User: What surface does this nanobody cover on its target, a bacterial carboxymuconolactone decarboxylase-like domain-containing protein?

Target: MSDITELHQALLARVFDTNATAPLELRRAAFEDTGLDEPISTLIDTVALRSYRVTDEDISATRAAGLSEDQIFEIVVCAAVGQATRQYTSALEALAAAGERGKP

Starting nanobody: EVQLVESGGGVVQPGRSLRLSCAASGFHFEYIKMHWVRQAPGKGLEWIGNIWFNLPPQYNPSLKSLVTISRDDSTNTLYLQMNSLRAEDTAIYYCARDDAFGKEIAYWGKGTLVTVSS

Model: It covers a mostly helical surface, where the target's hydrophobic L12, F16, F31, Y88 and L92 lie alongside its charged R28, E32, R86 and E93. All structures and effects on binding here are computed predictions, not measurements.

User: The first step combines F27L in the binder's CDR1, P56A in CDR2, and R97I and F101Y in CDR3. What happens?

Model: F27 grazes target E93, P56 makes a backbone hydrogen bond to target R28, R97 forms a salt bridge with E93, and F101 rests on target R86 and S90. Together the mutations are predicted to diminish binding sharply, and no reliable pose emerges. Losing the salt bridge may contribute, but no mutation is isolated.

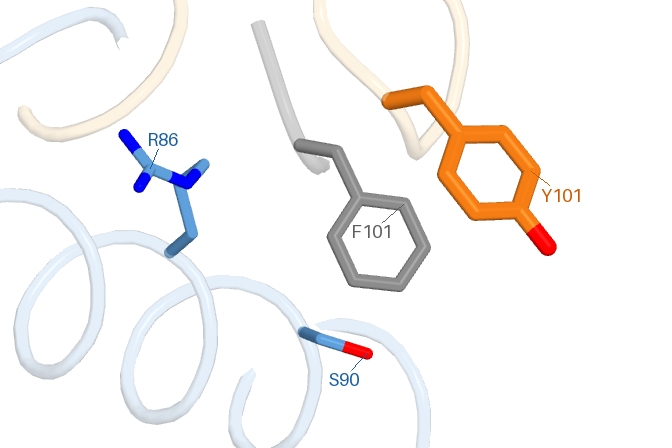
F101Y overlaid on the earlier pose, with the old side chain gray, the new one orange, and target R86 and S90 blue. Throughout, dashed lines are the polar contacts of just the one model drawn; the text goes by what most predictions agree on, which may be fewer bonds.

User: What about H28L alone, in CDR1?

Model: H28 lies against target L92. Leucine is predicted to diminish binding greatly, leaving the binder's placement uncertain. Despite the hydrophobic neighbor, histidine's flat shape or polarity may matter.

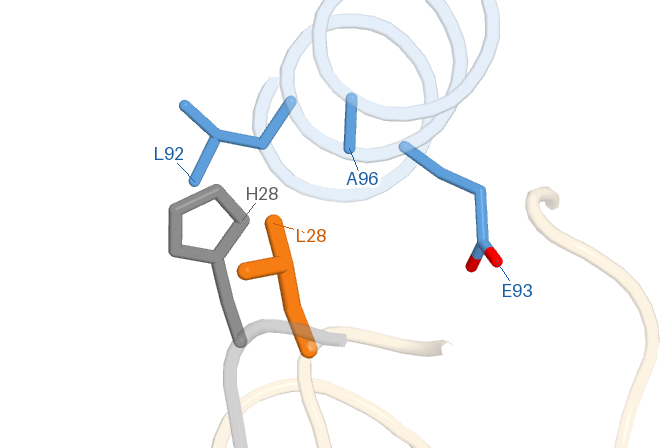
H28L near target L92, E93 and A96.

User: And H28P and Y31L in CDR1, with P56T and Q58Y in CDR2?

Model: H28 touches target L92, while Y31 meets target T5, Y88 and L92 and hydrogen-bonds to T5. P56 and Q58 both hydrogen-bond to target R28. Predicted binding is about unchanged, so the start stays. P28 touches target L92 and E93, L31 meets target Y88 and T89, T56 keeps the backbone bond, and Y58 leans on R28. Gains and losses may cancel.

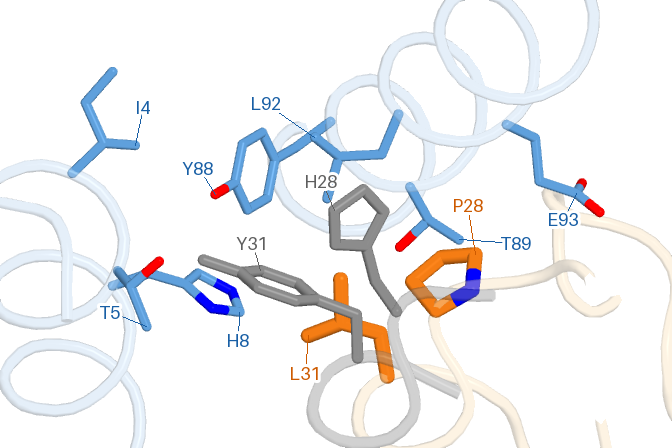
Y31L and H28P with target T5, Y88, T89, L92 and E93.

User: How do W52L in CDR2 and A100S in CDR3 fare?

Model: W52 sits against target F31 and E32, and A100 against target T89, S90 and E93. The pair is predicted to boost binding and is carried forward. L52 keeps tryptophan's partners and adds target R28, while S100 only brushes target R86 and T89. Binder F53 shifts from target H8 to F16. The smaller leucine may let CDR2 settle better, though either mutation could contribute.

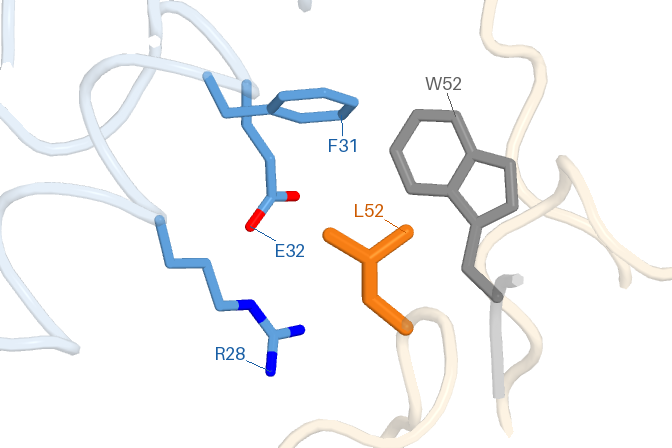
W52L beside target R28, F31 and E32.

User: What comes of H28N, L55I, Q58E and A106D?

Model: H28 contacts target L92, L55 in CDR2 contacts target F16 and R28, and Q58 also meets R28. A106 in CDR3 has no steady partner. This set is predicted to diminish binding severely. With no dependable pose, contacts cannot identify the cause.

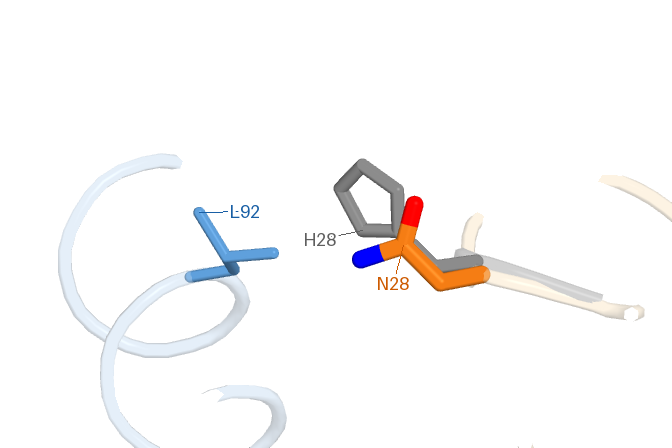
H28N overlaid on the earlier pose beside target L92.

User: Suppose the only mutation is S100G?

Model: S100 just brushes target R86 and T89. Glycine is predicted to diminish binding, and the pose becomes uncertain. Removing the side chain may leave CDR3 too flexible.

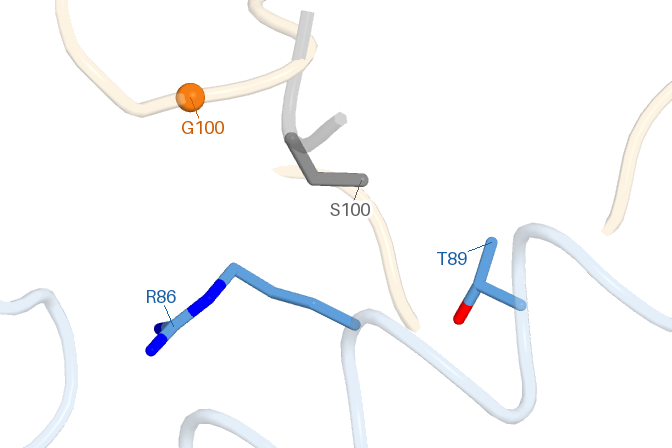
S100G near target R86 and T89.

User: What about Y31F and Q58Y, with F101D and K103R in CDR3?

Model: Y31 now touches target H8, Y88, T89 and L92, and Q58 touches target R28. F101 grazes target S90, and K103 has no stable contact. The combination is predicted to boost binding and becomes the best design so far. Binder F31 keeps H8, Y88 and L92, Y58 rests on R28, D101 hydrogen-bonds to S90, and R103 sits near the target's likewise positive R86. Aspartate may suit this polar patch better than phenylalanine, but its share is unresolved.

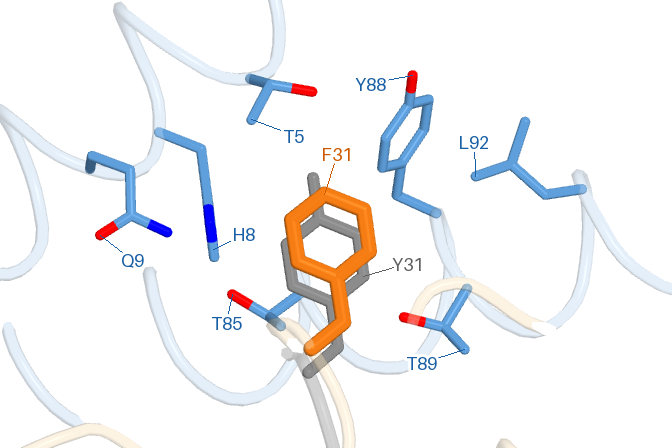
Y31F among target H8, Y88, T89 and L92.

User: What if L52W restores the tryptophan?

Model: L52 nestles against target R28, F31 and E32. Reverting it is predicted to diminish binding steeply, with no trustworthy pose. This suggests that leucine matters in its own right, perhaps because the large ring fits less easily.

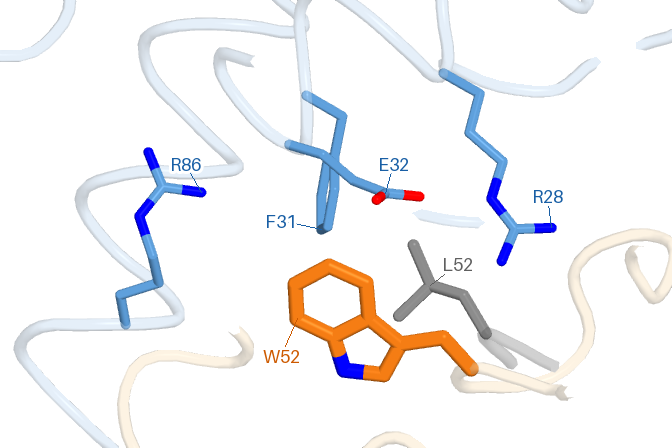
L52W with target R28, F31, E32 and R86.

User: And S100R?

Model: In the best design so far, S100 lies against target T89 and S90 and hydrogen-bonds to target E93. Arginine is predicted to diminish binding greatly. It loses those contacts and merely skims target R86. It is probably too long for the site, and R86 may repel it.

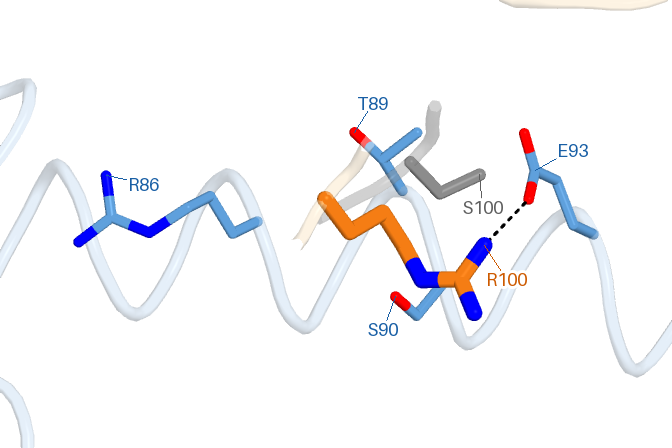
S100R with target R86, T89, S90 and E93.

User: How does Y58F do together with R97I?

Model: Y58 leans on target R28, and R97 pairs with target E93. This step is predicted to diminish binding heavily, and no pose is convincing. Isoleucine cannot form the salt bridge, a plausible cause, although the loss of tyrosine's hydroxyl is not tested separately.

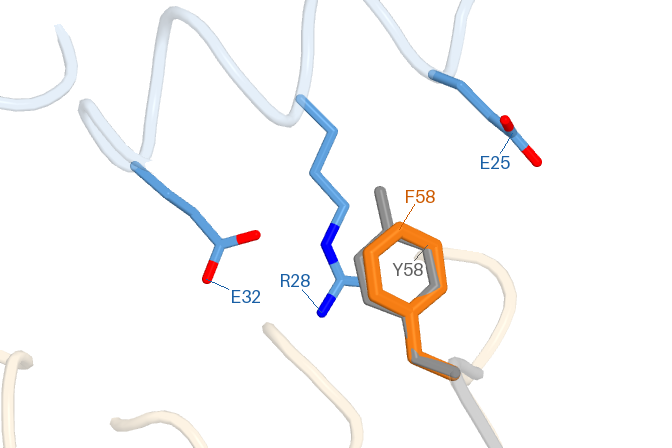
Y58F overlaid on the earlier pose near target E25, R28 and E32.

User: What do L52Q and L55D do in CDR2?

Model: Between them, these leucines cover target F16, R28, F31 and E32. Replacing both is predicted to diminish binding drastically, leaving no reliable placement. Polar side chains are probably poor partners for the target's aromatic rings and the hydrocarbon stem of R28.

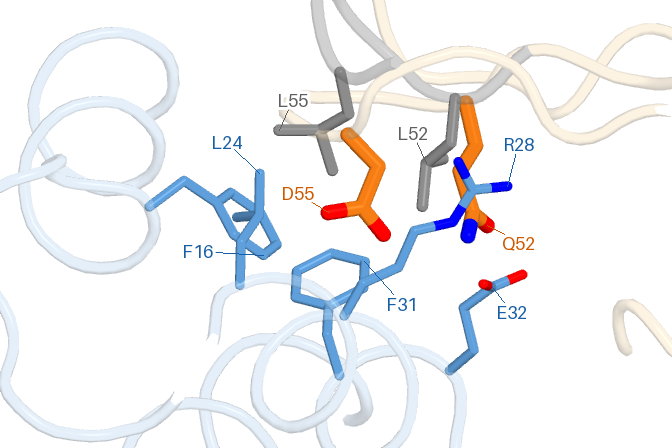
L52Q and L55D overlaid on the earlier pose with target F16, R28, F31 and E32.

User: Consider E30I in CDR1 with L52D, F53W and R97K.

Model: E30 grazes target T5 and Q9, and L52 touches target R28, F31 and E32. F53 in CDR2 fits against target L12, F16 and F31, while R97 bridges to target E93. These mutations are predicted to diminish binding sharply, with no settled pose. Placing aspartate beside the negative E32 is one suspect among several.

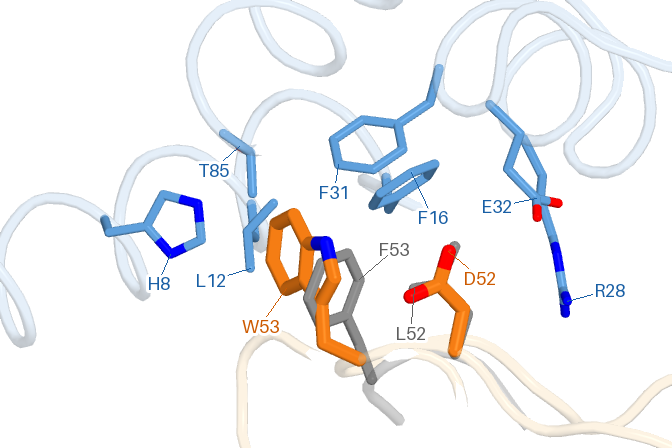
F53W and L52D overlaid on the earlier pose with target L12, F16, R28, F31 and E32.

User: What about F31L in the binder's CDR1?

Model: That phenylalanine touches target H8, Y88 and L92. Leucine is predicted to boost binding, so it joins the best design so far. It retains only Y88, so the contacts do not explain the gain. A smaller side chain may simply be easier to accommodate.

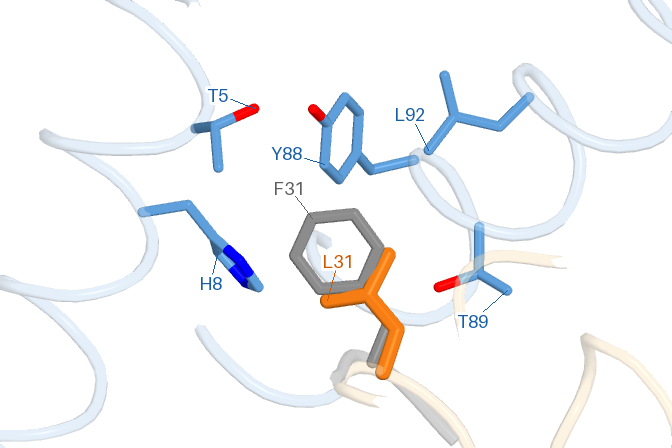
Binder F31L near target H8, Y88 and L92.

User: And H28I, L31Y, L52W and Y58Q together?

Model: H28 touches target L92, L31 target Y88, and Y58 target R28, while L52 spans target R28, F31 and E32. The set is predicted to diminish binding greatly and gives no dependable pose. That agrees with L52W alone, though the others may add to the loss.

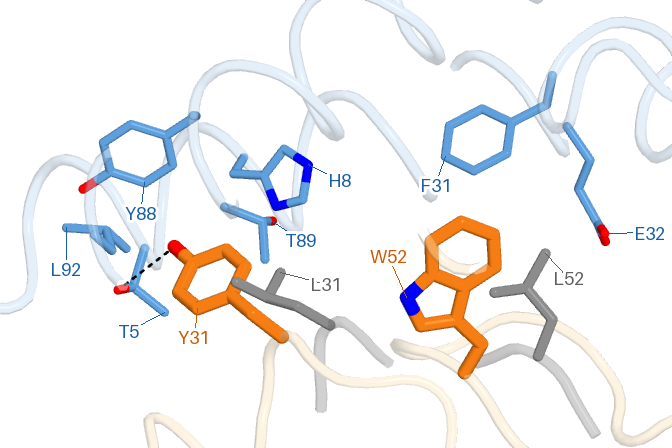
L31Y and L52W with target F31, E32, Y88 and L92.

User: What does Y58Q do by itself?

Model: Y58 rests on target R28. The mutation leaves predicted binding essentially level, and tyrosine stays. Glutamine also lies against R28, so this contact apparently needs no aromatic ring.

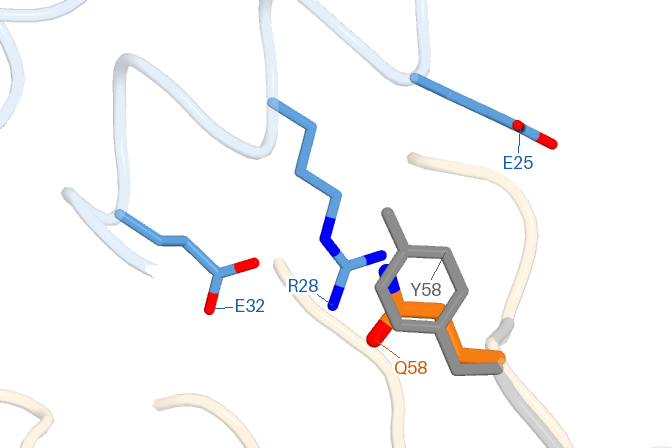
Y58Q beside target E25, R28 and E32.

User: Suppose Y58Q comes with H28P, L31F and S100A?

Model: Y58, H28 and L31 meet target R28, L92 and Y88 respectively. S100 touches target T89 and S90 and hydrogen-bonds to target E93. This step is predicted to diminish binding. Q58 keeps R28, P28 adds E93, and binder F31 adds target H8, T89 and L92, but A100 lacks the hydrogen bond. That loss and the reversal of F31L may outweigh the broader contact.

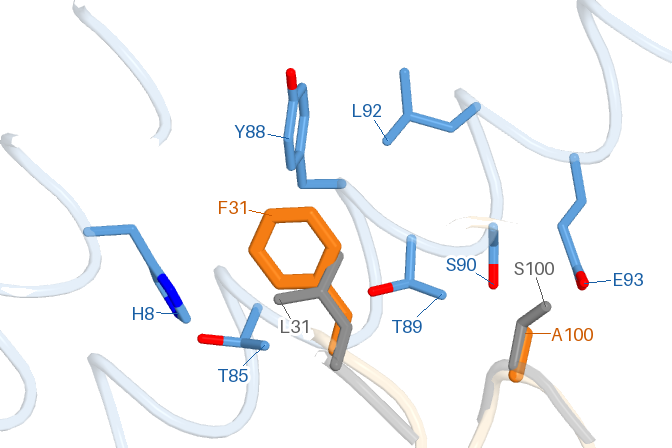
L31F and S100A with target H8, Y88, T89, S90, L92 and E93.

User: How about F53L with Y58W?

Model: F53 sits against target L12, F16 and F31, and Y58 against target R28. The pair is predicted to diminish binding by a wide margin. Yet L53 keeps the same partners, and W58 spreads over target E25, R28, A29 and E32, hydrogen-bonding to E25. The contacts offer no clear explanation, though leucine may fill the hydrophobic patch less completely.

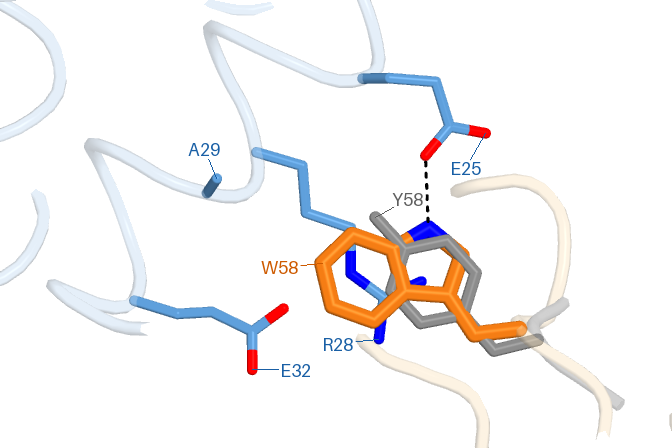
Y58W with target E25, R28, A29 and E32.

User: And H28W with F53V?

Model: H28 lies on target L92, and F53 on target L12, F16 and F31. Changing both is predicted to diminish binding severely, and the pose is unresolved. Valine may be too short for its patch, or tryptophan too bulky beside L92.

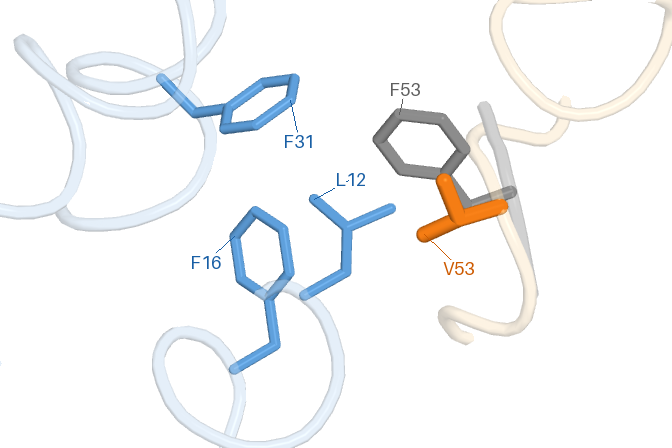
F53V facing target L12, F16 and F31.

User: What happens with L52Y?

Model: L52 contacts target R28, F31 and E32. Tyrosine is predicted to diminish binding strongly. It keeps F31 and E32 but loses R28. Binder F53 moves from target F16 toward H8 and T85, and S100 loses its contact with target T89. An aromatic ring here seems to push the interface toward its arrangement with W52.

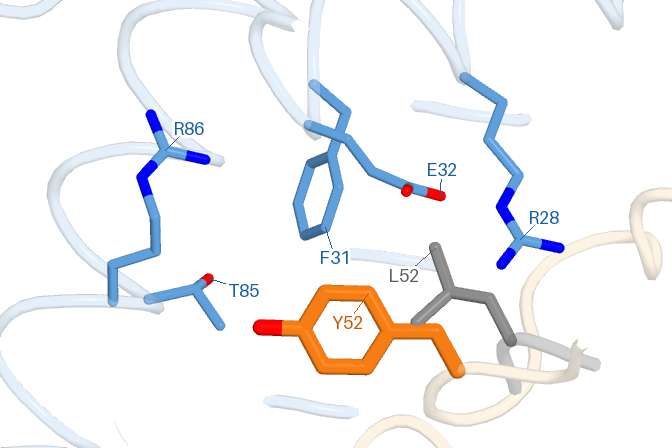
L52Y among target R28, F31, E32, T85 and R86.

User: Which design ranks best overall?

Model: It is the variant carrying Y31L, W52L, Q58Y, A100S, F101D and K103R. It is predicted to bind far better than the start, with moderate confidence in its modelled interface.

Its sequence: EVQLVESGGGVVQPGRSLRLSCAASGFHFELIKMHWVRQAPGKGLEWIGNILFNLPPYYNPSLKSLVTISRDDSTNTLYLQMNSLRAEDTAIYYCARDDSDGREIAYWGKGTLVTVSS

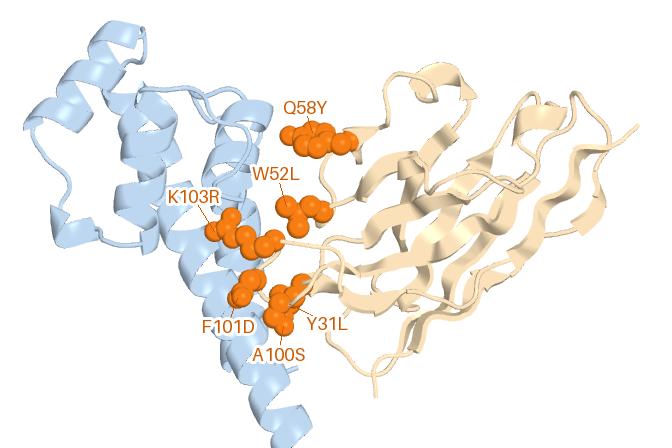
The whole final complex, with the target pale blue, the binder pale orange, and side chains that differ from the start as orange spheres.

User: So what does this target want from a binder?

Model: The predictions favor a closely fitted hydrophobic CDR2, with L52 against target R28, F31 and E32, F53 against target L12, F16 and F31, and L55 against F16 and R28. The evidence is clearest at binder position 52, where leucine outranks both tryptophan and tyrosine. Binder N50 and the backbone of P56 hydrogen-bond to R28, and position 58 accepts tyrosine or glutamine. In CDR1, leucine is favored over phenylalanine at 31, beside target Y88, and histidine over leucine at 28, beside target L92.

Around that core, they favor polar partners. Binder K33 and R97 form salt bridges with target E32 and E93, a small serine at 100 hydrogen-bonds to E93, D101 bonds to target S90, and R103 pairs with target D33. Of these, only the serine is tested alone.

The predictions argue against bulky aromatics at binder position 52 and glycine or arginine at 100. Less certainly, because the mutations come in groups, they also discourage making the CDR2 leucines polar or replacing F53 or R97.